# Nanobody variants against the molybdopterin synthase sulfur carrier subunit

The target is the molybdopterin synthase sulfur carrier subunit from the Terrabacteria group.

Target sequence: MNVTVKLFAQHRAAAGVSELEVGLAAGATARDAVAAVVERFGEIDPRGSMIAVNSRYAKPDQELAESDEVAILPPVSGG

Starting nanobody, numbered sequentially along the chain: AVQLQASGGGFVQPGGSLRLSCAASGFTISTYSMGWFRQAPGKEREFVSYIDRSGDIRYYEDSVKGRFTISRDNSKNTVYLQMNSLRAEDTATYYCAASRSPPPPRGEGDYDYWGQGTQVTVSS

Folding the sequences together gives this model.
Amino acid sequence: MNVTVKLFAQHRAAAGVSELEVGLAAGATARDAVAAVVERFGEIDPRGSMIAVNSRYAKPDQELAESDEVAILPPVSGG
Amino acid sequence: AVQLQASGGGFVQPGGSLRLSCAASGFTISTYSMGWFRQAPGKEREFVSYIDRSGDIRYYEDSVKGRFTISRDNSKNTVYLQMNSLRAEDTATYYCAASRSPPPPRGEGDYDYWGQGTQVTVSS
Repeated sequence: MNVTVKLFAQHRAAAGVSELEVGLAAGATARDAVAAVVERFGEIDPRGSMIAVNSRYAKPDQELAESDEVAILPPVSGG
Repeated sequence: AVQLQASGGGFVQPGGSLRLSCAASGFTISTYSMGWFRQAPGKEREFVSYIDRSGDIRYYEDSVKGRFTISRDNSKNTVYLQMNSLRAEDTATYYCAASRSPPPPRGEGDYDYWGQGTQVTVSS
């Protein structure tokens, strides 16, 4: 299963790209997509971030579908 | 000695498909991120696609997104670039590269090993 993970602000800066295609197991959740990216890009700190799936806020345990767009939205207070 | 051998290029009509292969020897790709770059005549080398060492994280330049697919097969020590819906502007020499570090996917300076390249020519 493939999803798109979109990165913003400090996460985009840390990864050097604005989006990634991420392969996940069937039944994977929004949390799993975030974890996969964080594991690869250790500079990304997801604490305090919101998750959106297909432009709608989502809970971390929301199950994903093929071609979903997962946005990691960092806190706006910056750092 | 470390080598990356790119192959699978050729002549193709617009709308056609090609699959590039990049076979590694002298090291195992399982601990490396892999990238594809291309260089058209008279232009600077540009980033095309990236795949992390797990194979789960991939990136594509906007100009190829939806048309190209990067993949890897660790049992064959090889990375691939499936190119569909080819256009004249895809004409270039395609290079594969390997990085031990988690680089920004676009930075050619972050790649340690480079292949010789394979020519892709798209014309009617």

All structures and binding effects described here are computed predictions, not measurements.

## 1. D56R

The D56R variant is predicted to bind the target better than the starting design, which has no reliably modelled binding mode. In CDR2, R56 forms a salt bridge with the target's helical E39 and a backbone hydrogen bond with its strand residue G23. Replacing a negative charge near E39 with a positive one probably explains the gain. D56R is carried forward.

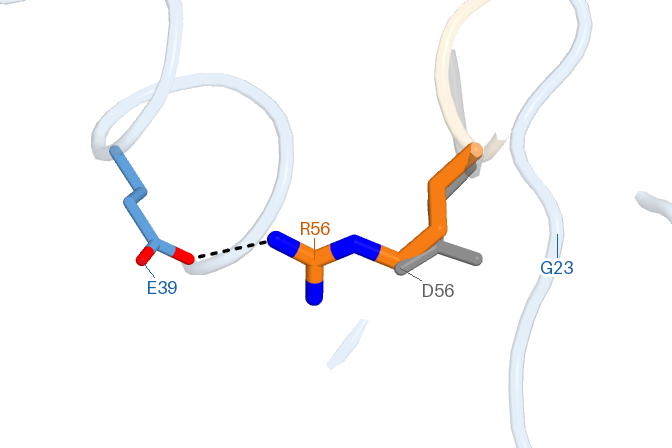
D56R beside target G23 and E39, with the old side chain gray, the new one orange and target residues blue. The close-ups each come from a single predicted structure, whose polar contacts are dashed; some don't hold up in repeat predictions, and the text doesn't count them.

## 2. R56I+R58K

With R56I+R58K in place, predicted binding falls far below that of the best design so far. Binder R58 normally lies along target E21, pairing with both its backbone and its charge, and hydrogen-bonds to target N2. The variant cannot be placed reliably. Isoleucine cannot form the salt bridge to target E39, and lysine keeps only part of arginine's hydrogen-bonding capacity, so either mutation could contribute.

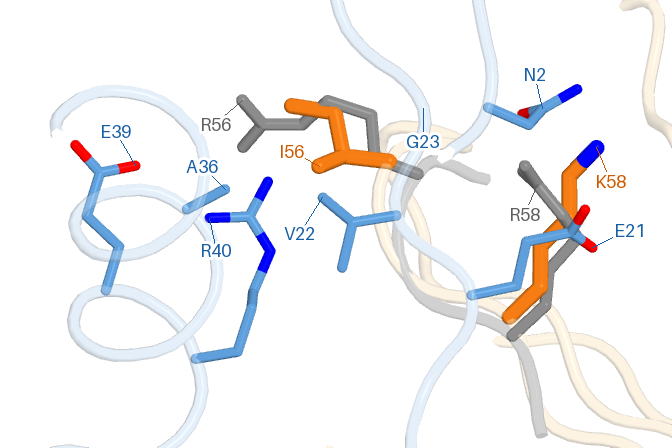
R56I+R58K near target N2, E21, G23 and E39.

## 3. I57L

If we introduce I57L, we can expect looser binding. Binder I57 sits between the target's strand and helix, against L20, V22, A36 and R40. Leucine is similarly hydrophobic but yields no dependable complex, which suggests that isoleucine's β-branched shape matters here.

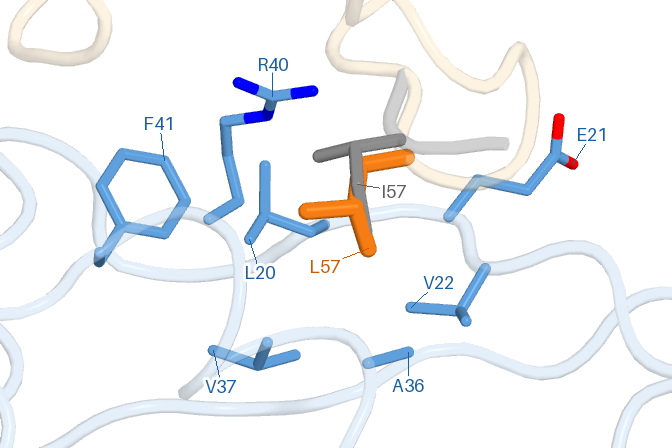
I57L among target L20, V22, A36 and R40.

## 4. R56T+R58N

Taken as a pair, R56T+R58N appears to disfavor binding strongly in the model. Short, neutral side chains replace the arginines that reach target E39 and E21, and no clear binding mode remains. The loss of charge pairing is a likely cause.

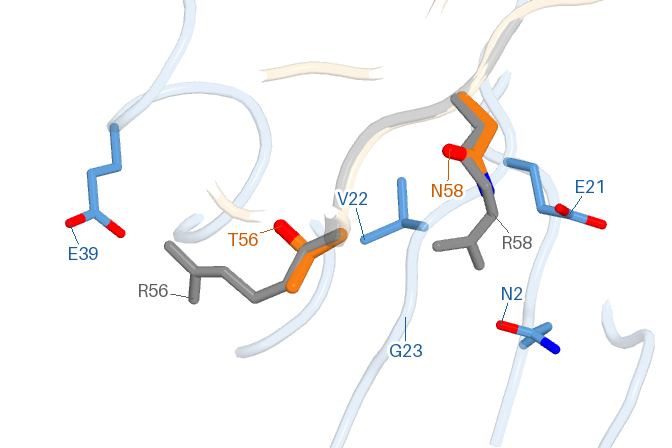
R56T+R58N laid onto the earlier design's pose, near target N2, E21 and E39.

## 5. R56H+I57Q

The R56H+I57Q variant is predicted to be a far worse binder than the best design so far, and its placement is uncertain. Mostly neutral histidine is a poor partner for target E39, while glutamine brings a polar amide to the patch around target L20 and V22. Their separate costs are unknown.

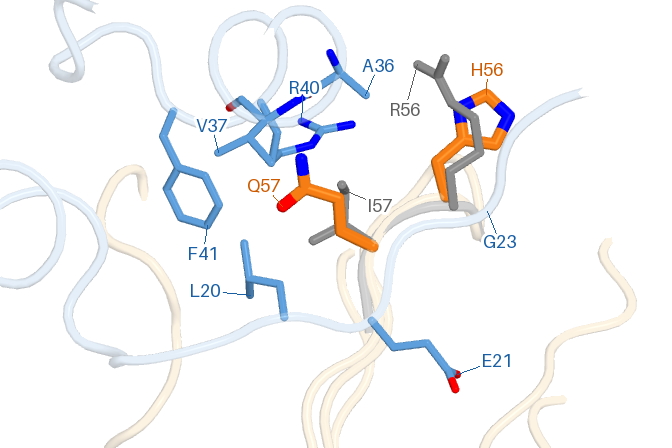
R56H+I57Q overlaid on the earlier design's pose, with target L20, G23, A36 and R40.

## 6. R58Q+P103Q

With R58Q+P103Q in place, computed binding falls sharply. The mutations remove the charge that pairs with target E21 and the CDR3 proline that rests on target F41. The resulting complex is too uncertain to show what either glutamine does.

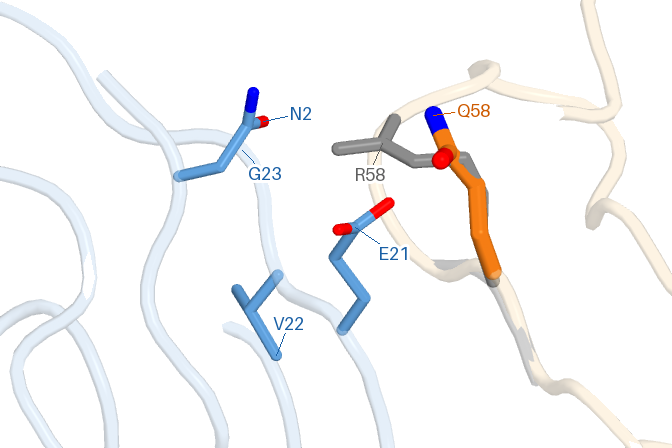
R58Q laid onto the earlier design's pose, beside target N2 and E21.

## 7. R58N

If we introduce R58N alone, we can expect much looser binding, with no well-defined complex. Asparagine is neutral and probably too short to reproduce arginine's contacts with target E21 and N2. This mutation is therefore enough for a large loss even without the R56T that accompanies it in variant 4.

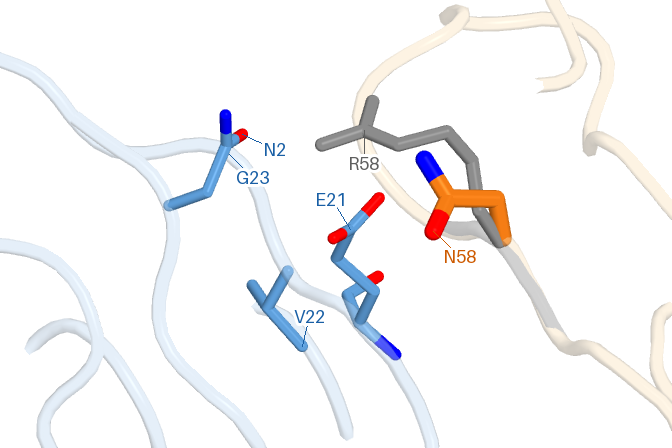
R58N overlaid on the earlier design's pose, beside target N2 and E21.

## 8. P103S+P104V

Taken together, P103S+P104V appears to favor binding strongly in the model. Beforehand, binder P103 touches target F41 and P104 has no consistent partner. Now S103 lies against target A15, and both S103 and nearby binder S101 make backbone hydrogen bonds to target R40. V104 covers target V17 and F41 and pairs backbone to backbone with target A15.

Removing the prolines frees backbone NH groups and may let CDR3 fit the target's loops more closely, though this variant cannot divide the credit. Both mutations are carried forward with D56R.

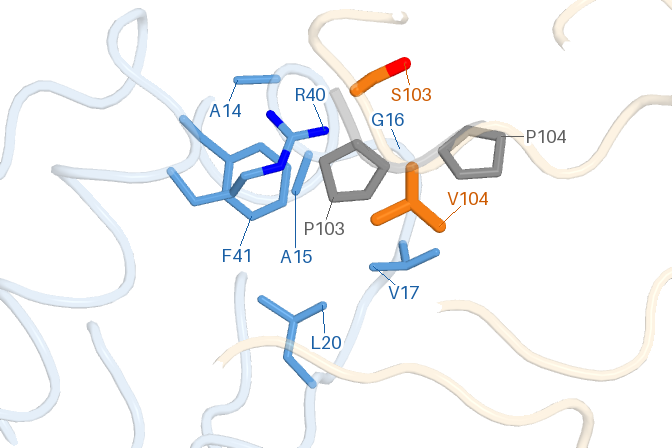
P103S+P104V against target A15, V17, R40 and F41.

## 9. Y50A

The Y50A variant is predicted to bind far worse than the best design so far. Y50 in CDR2 hydrogen-bonds to target R40, and with alanine the nanobody has no convincing placement. Losing the hydroxyl, the ring's bulk or both could be responsible.

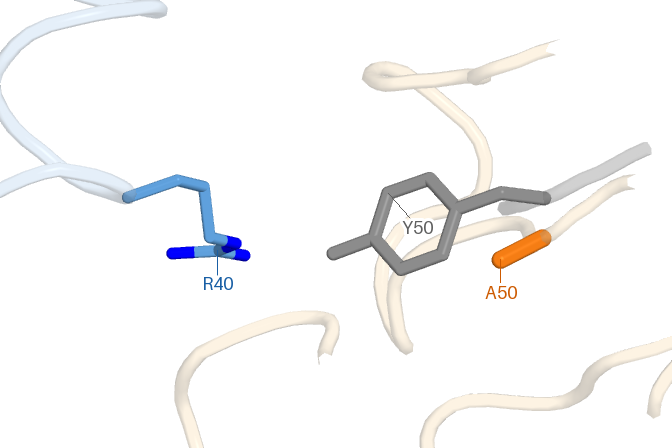
Y50A beside target R40.

## 10. P102D+R106F

With P102D+R106F in place, predicted binding falls. In CDR3, D102 keeps proline's backbone hydrogen bond to target R40 without adding a salt bridge. F106 rests on target V17, whereas R106 only grazes target G16 and V17. Binder I57 gains contact with target V37, but binder S103 loses target A15. These mixed changes do not clearly explain the decline.

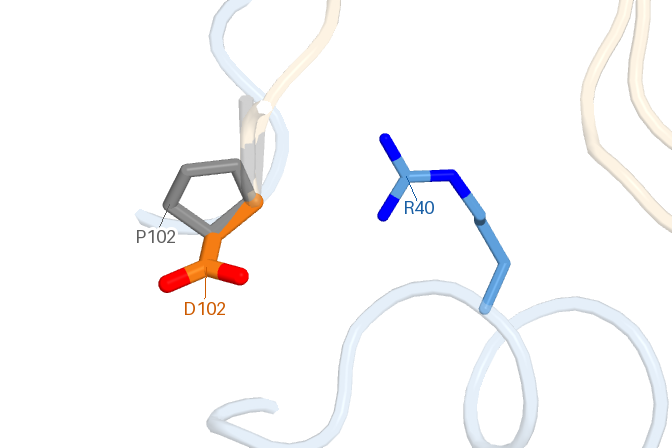
P102D beside target R40.

## 11. I57P

If we introduce I57P, the prediction is much looser binding and no trustworthy complex. In the best design so far, I57 nestles against target L20, V22, R40 and F41, while its neighbors pair with the target's strand. Proline probably disturbs both the packing and that extended backbone.

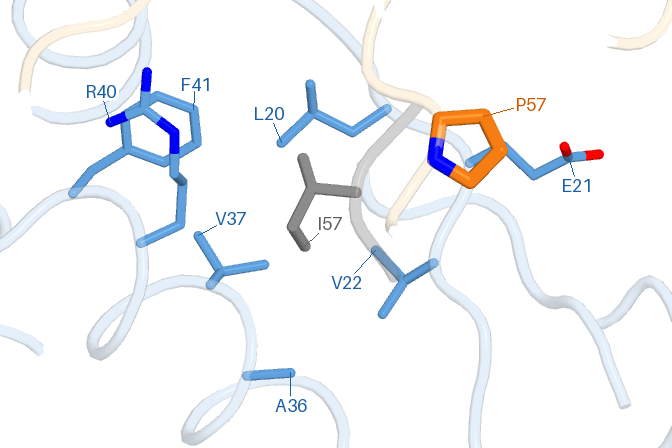
I57P laid onto the earlier design's pose, among target L20, V22, R40 and F41.

## 12. S33D+S103G

Taken as a pair, S33D+S103G appears to favor binding in the model. In CDR1, S33 hardly reaches target R40, whereas D33 forms a salt bridge with it. G103 gives up serine's contact with target A15 but keeps the backbone hydrogen bond to target R40. The new charge pair is a plausible source of the gain, although glycine's flexibility may also help. Both mutations are carried forward.

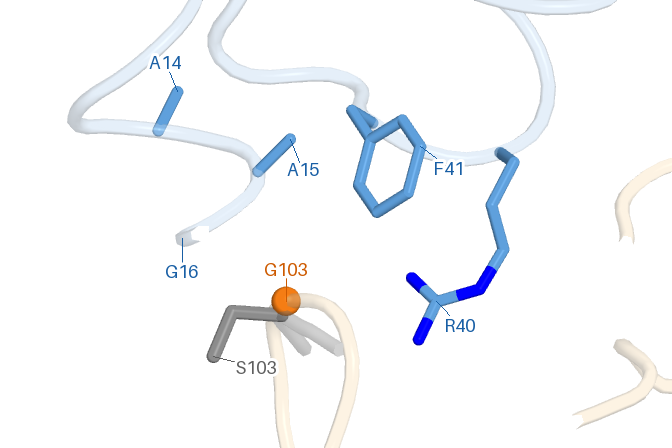
S103G near target A15, R40 and F41.

## 13. Y59N

The Y59N variant is predicted to be about as good a binder as the best design so far. This CDR2 position trades tyrosine's packing against target V17 for a hydrogen bond to the backbone of target E19, and binder R56 loses contact with target A36. The changes seem to cancel, and Y59 is kept.

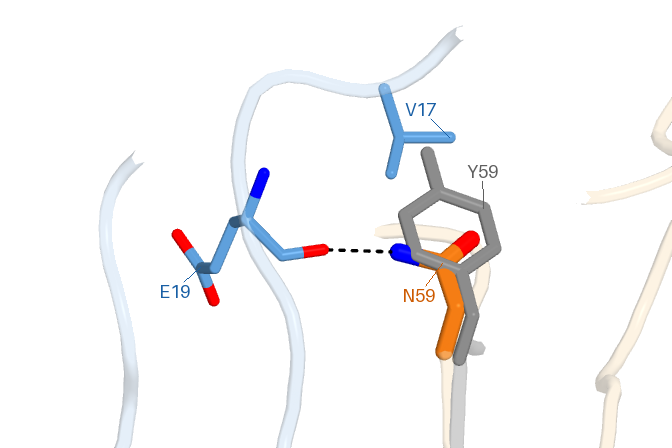
Y59N near target V17 and E19.

## 14. R58T+V104P

With R58T+V104P in place, modelled binding falls steeply. T58 keeps the backbone pairing with target E21 but loses the salt bridge and packing there, along with the bond to target N2. P104, lacking a backbone NH, merely brushes target A15 and leaves target V17 and F41. Contacts also shift elsewhere, and new packing by binder Y59 on target L20 and binder P105 on target F41 evidently does not compensate.

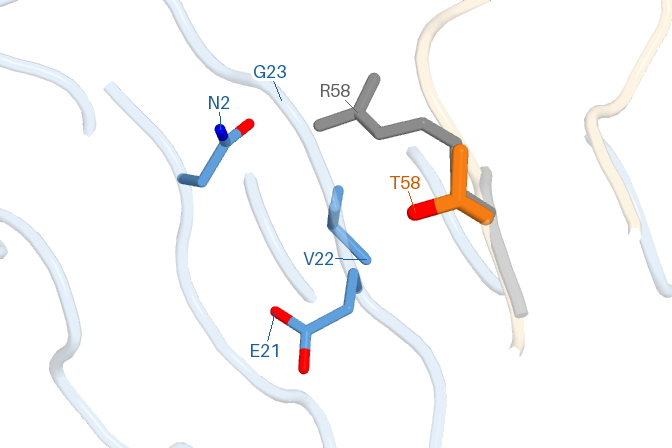
R58T beside target N2 and E21.

## 15. R56D+G103P

If we introduce R56D+G103P, we can expect much looser binding. D56 holds the backbone bond to target G23 but loses target E39 and A36. P103 touches target F41, yet the backbone bonds from binder positions 101 and 103 to target R40 disappear, and binder I57 packs less extensively. Both the charge reversal and the stiffer loop may contribute.

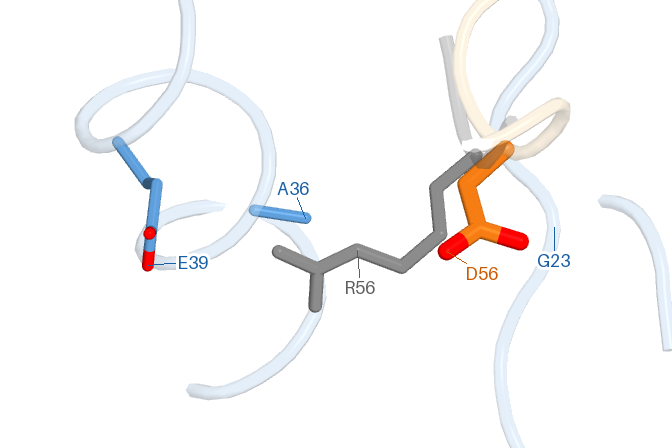
R56D near target G23, A36 and E39.

## 16. R56D+V104P

Taken together, R56D+V104P appears to disfavor binding strongly in the model. D56 stays against target G23, again without reaching E39 or A36. This time P104 retains the packing on target V17 and F41, but its hydrogen bond to target A15 is gone, as is the one from binder S101 to target R40. This hints that V104 supplies more than hydrophobic bulk, although its effect cannot be separated from that of R56D.

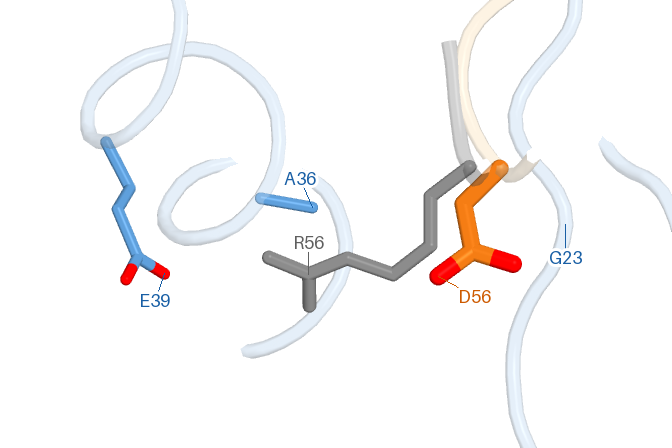
R56D with target G23, A36 and E39.

## 17. D33W

The D33W variant is predicted to be a far worse binder than the best design so far, with no reliable binding mode. Tryptophan removes the charge that pairs with target R40. Since earlier designs form a defined complex with neutral serine here, crowding by the large ring probably adds to the cost.

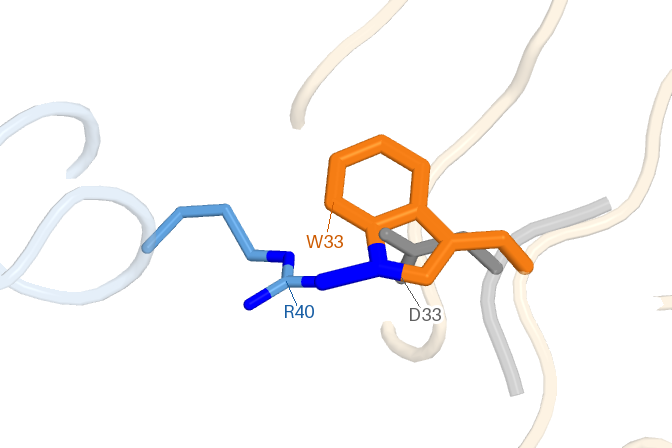
D33W beside target R40.

## 18. R56F

With R56F in place, predicted binding falls. F56 preserves the backbone bond to target G23 but neither pairs with target E39 nor touches target A36. Arginine's charge and flexible reach seem to suit this site better than an aromatic ring.

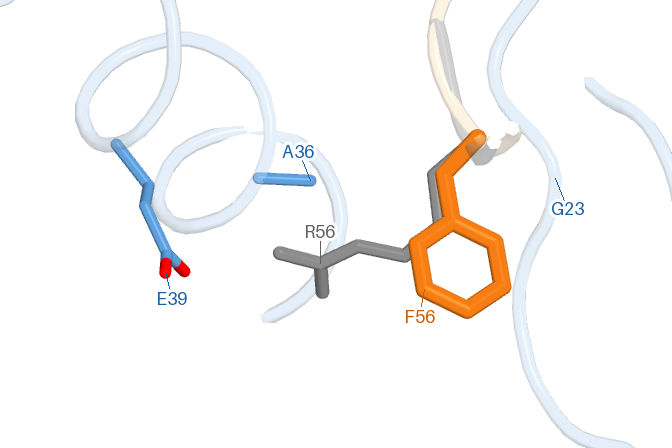
R56F near target G23, A36 and E39.

## 19. D52E

If we introduce D52E, the model points to looser binding. Either acid at this CDR2 position lies against target R40, but with glutamate, binder I57 loses contact with target V22, A36 and F41. The extra methylene may nudge the loop away from that hydrophobic patch, and D52 is kept.

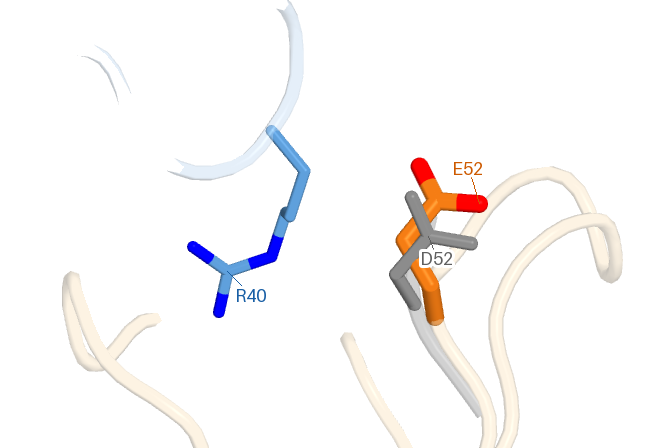
D52E beside target R40.

## The best design and what the target favors

The best design overall is variant 12, which carries S33D+D56R+P103G+P104V relative to the start. It is predicted to bind far better than the start, with a confidently modelled interface.

Final sequence: AVQLQASGGGFVQPGGSLRLSCAASGFTISTYDMGWFRQAPGKEREFVSYIDRSGRIRYYEDSVKGRFTISRDNSKNTVYLQMNSLRAEDTATYYCAASRSPGVPRGEGDYDYWGQGTQVTVSS

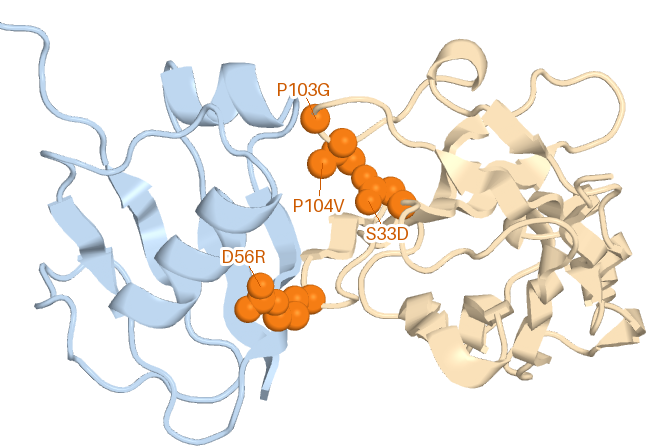
The final complex, with the target pale blue, the binder pale orange and the side chains that differ from the start as orange spheres.

The predictions favor a CDR2 that pairs with the target's strand at E21 and G23, with R56 and R58 reaching target E39 and E21 and with I57 filling the hydrophobic patch between strand and helix. Target R40 is the other focus, best met by a small acid at binder position 33, tyrosine at 50 and aspartate at 52. In CDR3, the favored combination is a small residue at 103 and valine at 104, allowing backbone bonds to target R40 and A15 and packing on target V17 and F41. Binder position 59 accepts either tyrosine or asparagine.

The predictions argue against neutral or acidic replacements for R56, short neutral ones for R58, tryptophan at 33 and alanine at 50. They also disfavor proline at 57 and, in the combinations tried, at 103 and 104. Even the conservative I57L and D52E lower predicted binding, so side-chain shape and length deserve as much care as charge.